Engineer: The target is a transcriptional repressor from unclassified Chloroflexota, possibly just one domain.

Target sequence: MGQGQETPEDELRSAGLRVTEQRARVLEIIHSRGPHLGAEEIYAAAREDDADVSLATVYRTMRALRRAGLVELRFFGPDHTHEHYEATGGPEHYHFTCKRCGRVSEFETPVIERLREDLARRNRWDIRQAFFSLEGVCADCASGAEG

Starting antibody Fv, numbered sequentially along each chain (H: heavy, L: light, target residues unprefixed): VH: QVQLQQSGPGLVKPSGTLSLTCAVSGASISSGGEWSWVRQSPGRGLEWIGGIYYSGNTFYSPSLKSRVTMSVDQPKNQFSLHLTSVTAADTAVYYCARDFYGGDYWGQGTLVTVSS VL: DIQLTQSPSSLSVSVGDRVTITCRASQAIDNLVAWYQQKPGKAPKLLLYALNRLASGVPSRFSGSGSGTDFTLTISSLQPEDFATYYCQHDDLDIFFGGGTKVEIK

Analyst: All structures and binding effects here are computed, not measured.

Engineer: After Y to E at position H:53 in CDR-H2 and R to Y at position L:53 in CDR-L2, how well does it bind?

Analyst: Probably less well, so the starting design stays. H:Y53 rests against Y59, while L:R53 grazes A68 and G69. The mutant has no reliable pose to interpret, though losing ring-to-ring packing is a plausible cost.

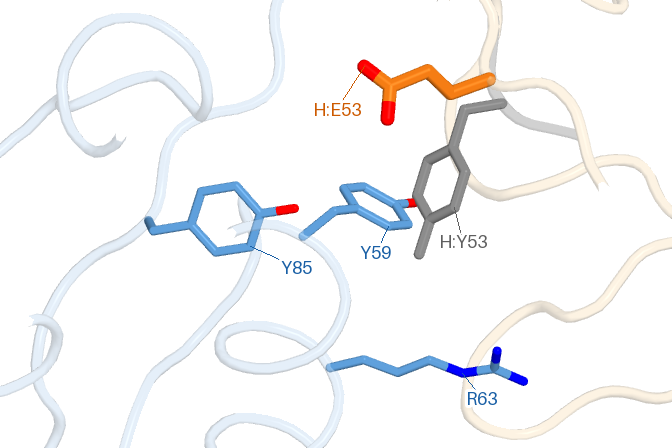
Y to E at H:53 near Y59, R63 and Y85, with the old side chain gray, the new orange and target residues blue. Only one of the repeated predictions is pictured each time, with dashes for its possible hydrogen bonds; only those that persist from model to model count as bonds in the text.

Engineer: Is binding preserved, improved or reduced following A to L at position L:50 in CDR-L2 and D to E at position L:91 in CDR-L3?

Analyst: Preserved, by prediction, and neither is kept. Leucine meets A68 as alanine does, and glutamate retains the salt bridges to R63 and R67. Either acid seems to suit these helix arginines.

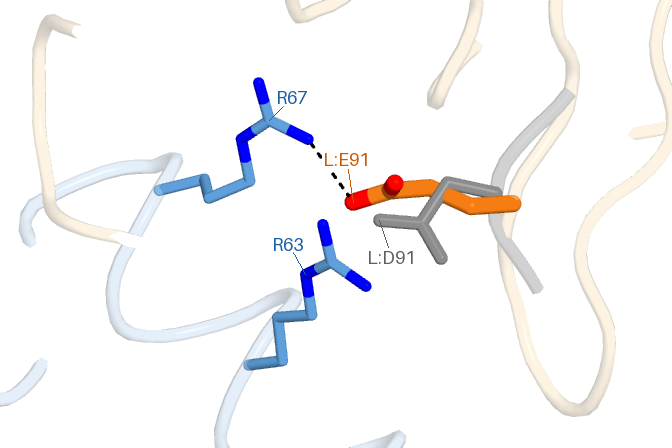
D to E at L:91 beside R63 and R67, with the old binder overlaid on the new pose.

Engineer: Are G to F at position H:33 in CDR-H1 and L to D at position L:93 in CDR-L3 an upgrade?

Analyst: Yes, a predicted upgrade, and the new running best. Glycine only brushes L73 and E83, whereas phenylalanine packs against F75 on a target strand. L:93 trades packing on R60 for a backbone hydrogen bond to it. Added aromatic contact and negative charge near an arginine could both help.

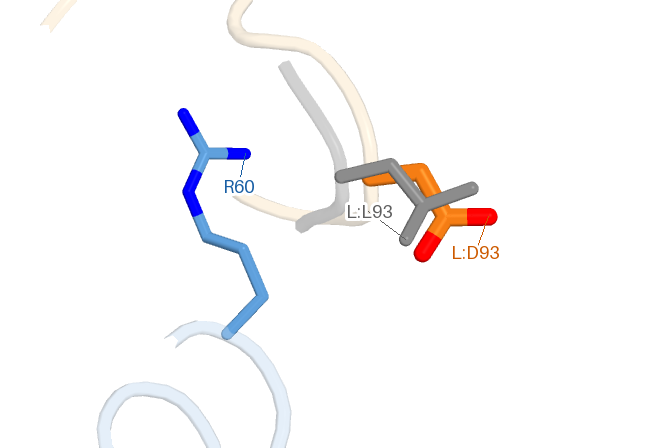
L to D at L:93 beside R60.

Engineer: How does it bind after D to E at position H:99 in CDR-H3 and Y to L at framework position L:49?

Analyst: Probably better, and both carry forward. H:D99 pairs with R67 alone, while the longer glutamate reaches R63, R66 and R67. L:49 gives up a hydrogen bond to R128 and lies against R67. The wider charge network is an appealing explanation, but neither mutation is isolated.

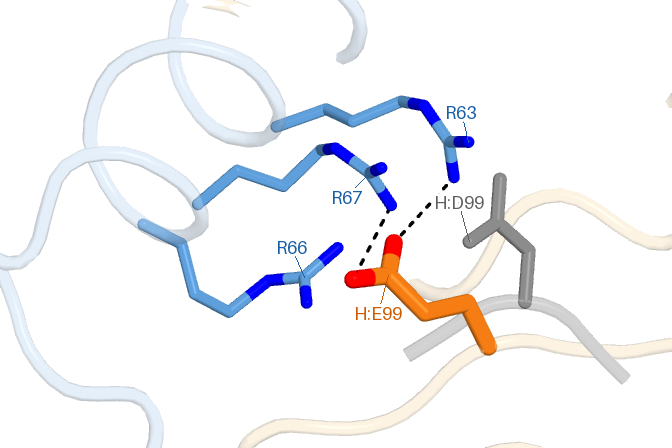
D to E at H:99 with R63, R66 and R67.

Engineer: What happens to binding following F to D at position H:100 in CDR-H3 and D to P at position L:94 in CDR-L3?

Analyst: It is predicted to improve, giving a new running best. H:100 goes from skimming R66 to skimming R67, and L:94 makes no lasting contact either way. Elsewhere, H:E34 regains a salt bridge to R63, while backbone hydrogen bonds to R60 disappear. The cause may be indirect, perhaps favorable charge or a stiffer loop.

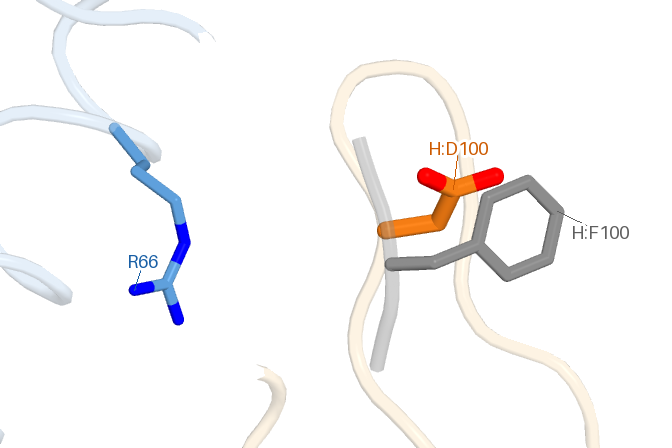
F to D at H:100 near R66.

Engineer: Do E to G at position H:34 in CDR-H1 and D to N at position L:30 in CDR-L1 upgrade the running best?

Analyst: No, they are a predicted downgrade and are dropped. Glycine forfeits salt bridges to R60 and R63. Asparagine keeps packing on L17 but loses the bridges to R18 and R23 and the hydrogen bond to R18's backbone. Removing two acids from such a positive surface likely explains it.

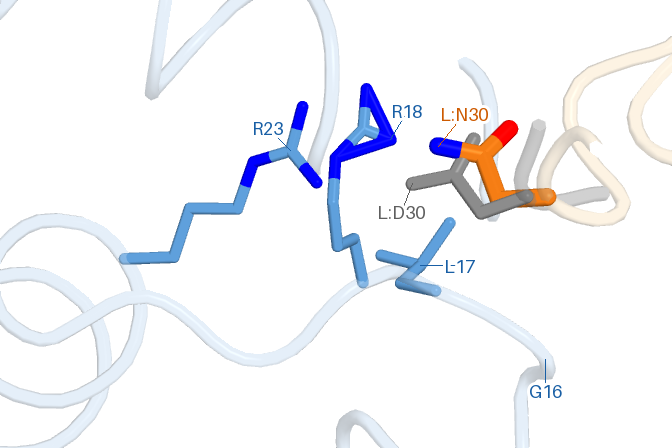
D to N at L:30 with G16, L17, R18 and R23.

Engineer: After S to V at position H:30 in CDR-H1 and S to M at position H:55 in CDR-H2, how well does it bind?

Analyst: Probably about as well, so the running best stands. Valine, like serine, hardly reaches E83. Methionine adds target L55 to the existing Y59 contact, but H:E34 lets go of R63, which may offset that.

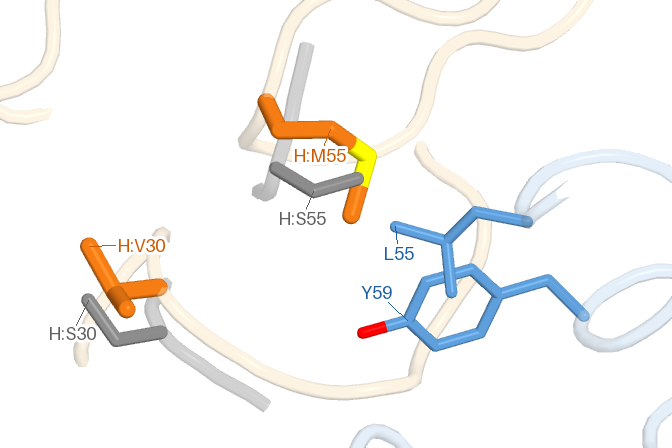
S to M at H:55 and S to V at H:30, with target L55 and Y59.

Engineer: Is binding preserved, improved or reduced with S to I at position H:30 and D to Y at position L:30?

Analyst: Preserved in the prediction, and neither is adopted. H:30 stays peripheral, brushing T81 instead of E83. Tyrosine loses aspartate's bridges to R18 and R23 but lies along G16, L17 and R18. Packing may substitute for charge at this loop.

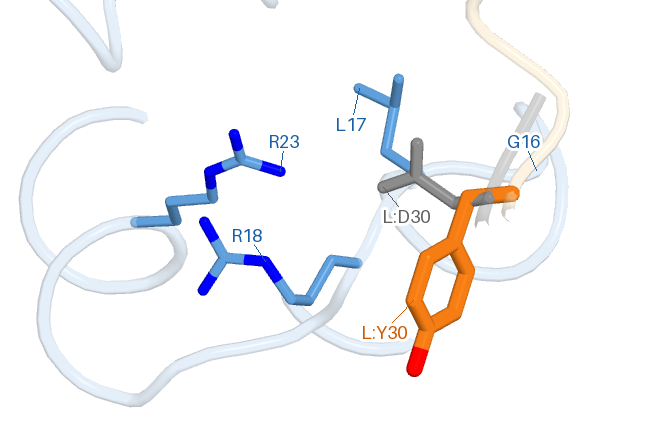
D to Y at L:30 against G16, L17, R18 and R23.

Engineer: Are S to D at position H:30 and Y to W at position H:53 an upgrade?

Analyst: No, a predicted sideways move, and we leave them. H:30 loses its faint touch on E83. Tryptophan keeps the Y59 packing and adds R63, so a larger ring seems to fit without evident benefit.

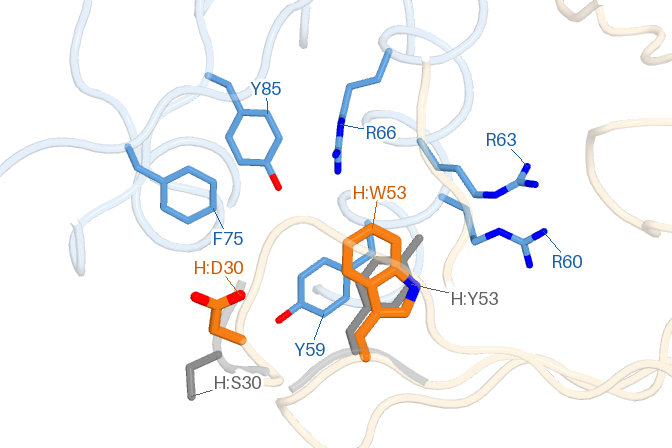
Y to W at H:53 and S to D at H:30, with Y59, R60, R63, R66, F75 and Y85.

Engineer: How does it bind after L to E at position L:51 and R to Q at position L:53, both in CDR-L2?

Analyst: Probably much as before, so neither is kept. L:51 has no stable contact in either form. L:R53 packs against A68 and G69 and hydrogen-bonds to R67's backbone, while glutamine bonds to A68's backbone instead. A neutral donor appears sufficient at this helix end.

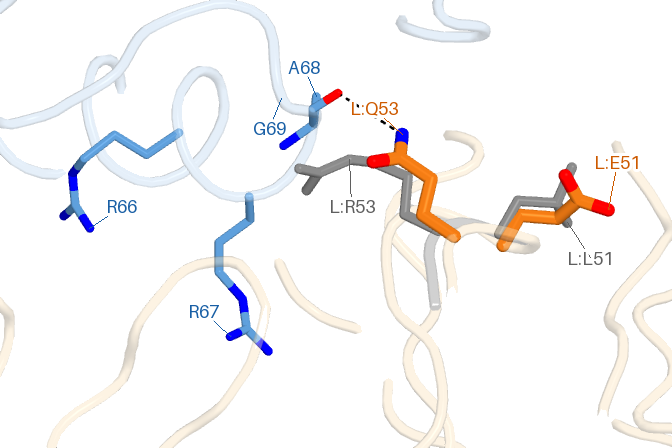
R to Q at L:53 and L to E at L:51, with R66, R67, A68 and G69.

Engineer: What becomes of binding following Y to L at position H:53 and D to F at position H:100?

Analyst: It is predicted to fall sharply, and both are discarded. Leucine still meets Y59, and H:100 moves from grazing R67 to packing on F75. However, H:G32 loses its backbone hydrogen bond to E83, H:E34 its bridge to R60, and H:S55 its Y59 contact. Losing the ring, the acid or both may unsettle the heavy chain's fit.

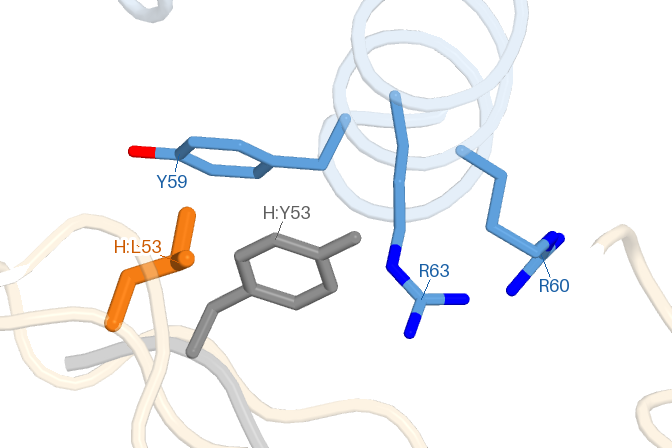
Y to L at H:53 with Y59, R60 and R63.

Engineer: Are S to D at position H:31 in CDR-H1 and Y to V at position H:101 in CDR-H3 an upgrade?

Analyst: No, the prediction is level, so the running best stays. H:31 goes from brushing E83 to packing against F75. H:Y101 contacts R66, E72 and L73 and hydrogen-bonds to L73's backbone, while valine meets only R66 and R67. Those strand contacts seem dispensable, or the new ones compensate.

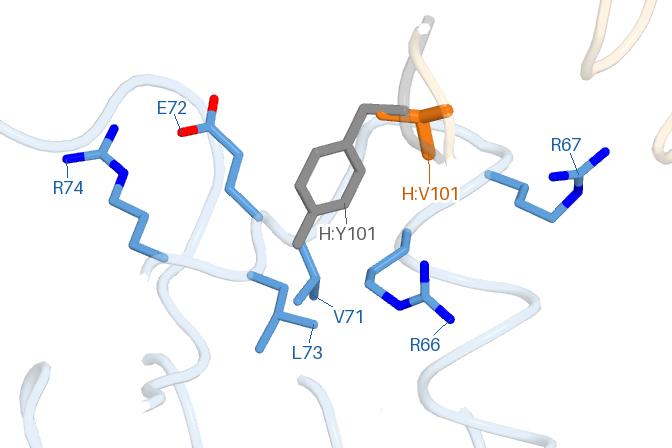
Y to V at H:101 with R66, R67 and the stretch from V71 to R74.

Engineer: After S to P at position H:30 and G to Y at position H:32, both in CDR-H1, how well does it bind?

Analyst: Probably about the same, and neither carries forward. Proline meets F75 rather than grazing E83. Tyrosine replaces glycine's backbone hydrogen bonds to R66 and E83 with bonds to E40 and A39's backbone, and packs widely, including against Y59, L73 and Y85. H:E34 loses its R63 bridge, possibly cancelling any gain.

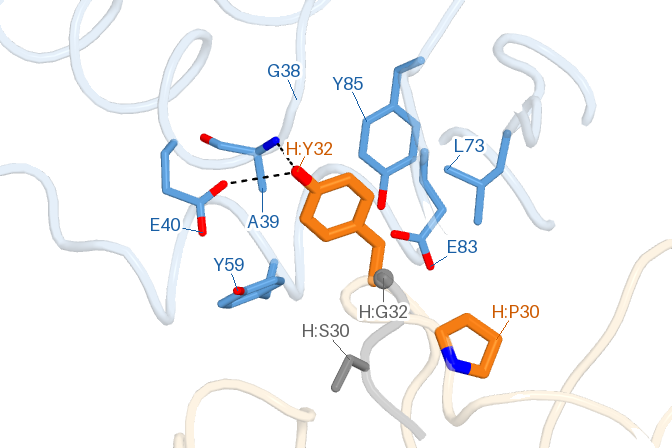
G to Y at H:32 and S to P at H:30, with G38, A39, E40, Y59, L73, E83 and Y85.

Engineer: Is binding preserved, improved or reduced following Y to S at position H:53 and D to L at position L:92 in CDR-L3?

Analyst: Greatly reduced, by prediction, so both are dropped. Serine loses hold of Y59, and leucine exchanges salt bridges to R18 and R23 for packing on A64. The pose shifts, and H:F33 leaves L73 and F75. Two anchors may have gone at once.

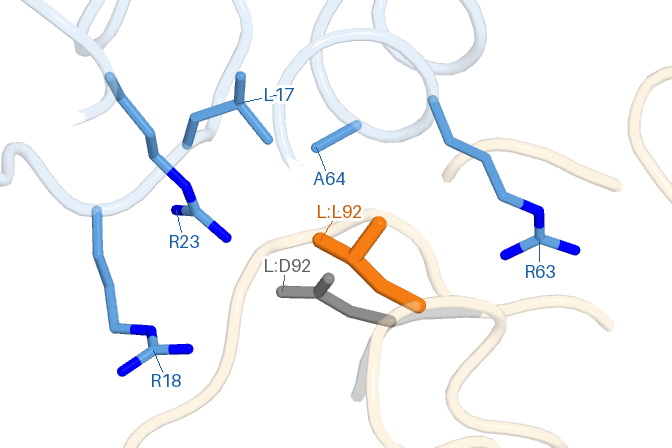
D to L at L:92 with L17, R18, R23, R63 and A64.

Engineer: Are Y to F at position H:53 and Y to F at position H:101 an upgrade?

Analyst: No, a predicted sideways move, and neither is retained. H:F53 keeps Y59 and adds R63, suggesting that the ring matters more than the hydroxyl. H:F101 loses the E72 and L73 contacts and only skims R66, again implying tolerance there.

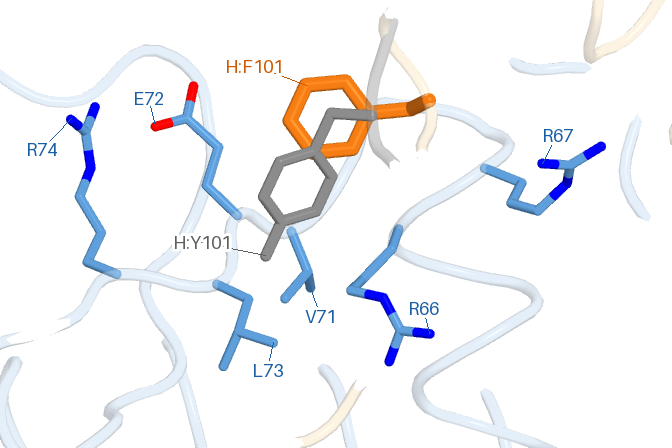
Y to F at H:101 with R66, R67 and the stretch from V71 to R74.

Engineer: Which design is best overall?

Analyst: The one from step five, carrying H:F33, H:E99, H:D100, L:L49, L:D93 and L:P94. It is predicted to bind far better than the start, with a confidently modelled interface.

Final sequences: VH: QVQLQQSGPGLVKPSGTLSLTCAVSGASISSGFEWSWVRQSPGRGLEWIGGIYYSGNTFYSPSLKSRVTMSVDQPKNQFSLHLTSVTAADTAVYYCAREDYGGDYWGQGTLVTVSS VL: DIQLTQSPSSLSVSVGDRVTITCRASQAIDNLVAWYQQKPGKAPKLLLLALNRLASGVPSRFSGSGSGTDFTLTISSLQPEDFATYYCQHDDDPIFFGGGTKVEIK

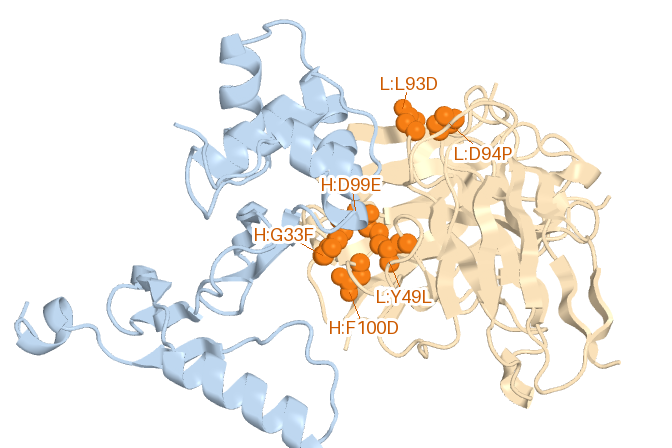
The final complex, with the target pale blue, the binder pale orange and side chains that differ from the start as orange spheres.

Engineer: What does this target want from a binder?

Analyst: The predictions favor acids facing its arginines. H:E34, H:E99, H:D104, L:D91 and L:D93 engage the helix bearing R60, R63, R66 and R67, while L:D30 and L:D92 pair with R18 and R23. Glutamate also serves at L:91, and tyrosine at L:30. The acid at H:100 may help despite little direct contact.

They also favor aromatic packing, with H:F33 against L73 and F75, and a ring at H:53 against Y59. Tyrosine, phenylalanine and tryptophan all fit at H:53, whereas every design with a non-aromatic residue there fares worse. Mutations come in pairs, so these individual roles remain inferences.

Avoid losing that ring or stripping several salt bridges without replacement contacts. Extra bulk at H:30, H:32, H:55 or L:50 brings no predicted gain.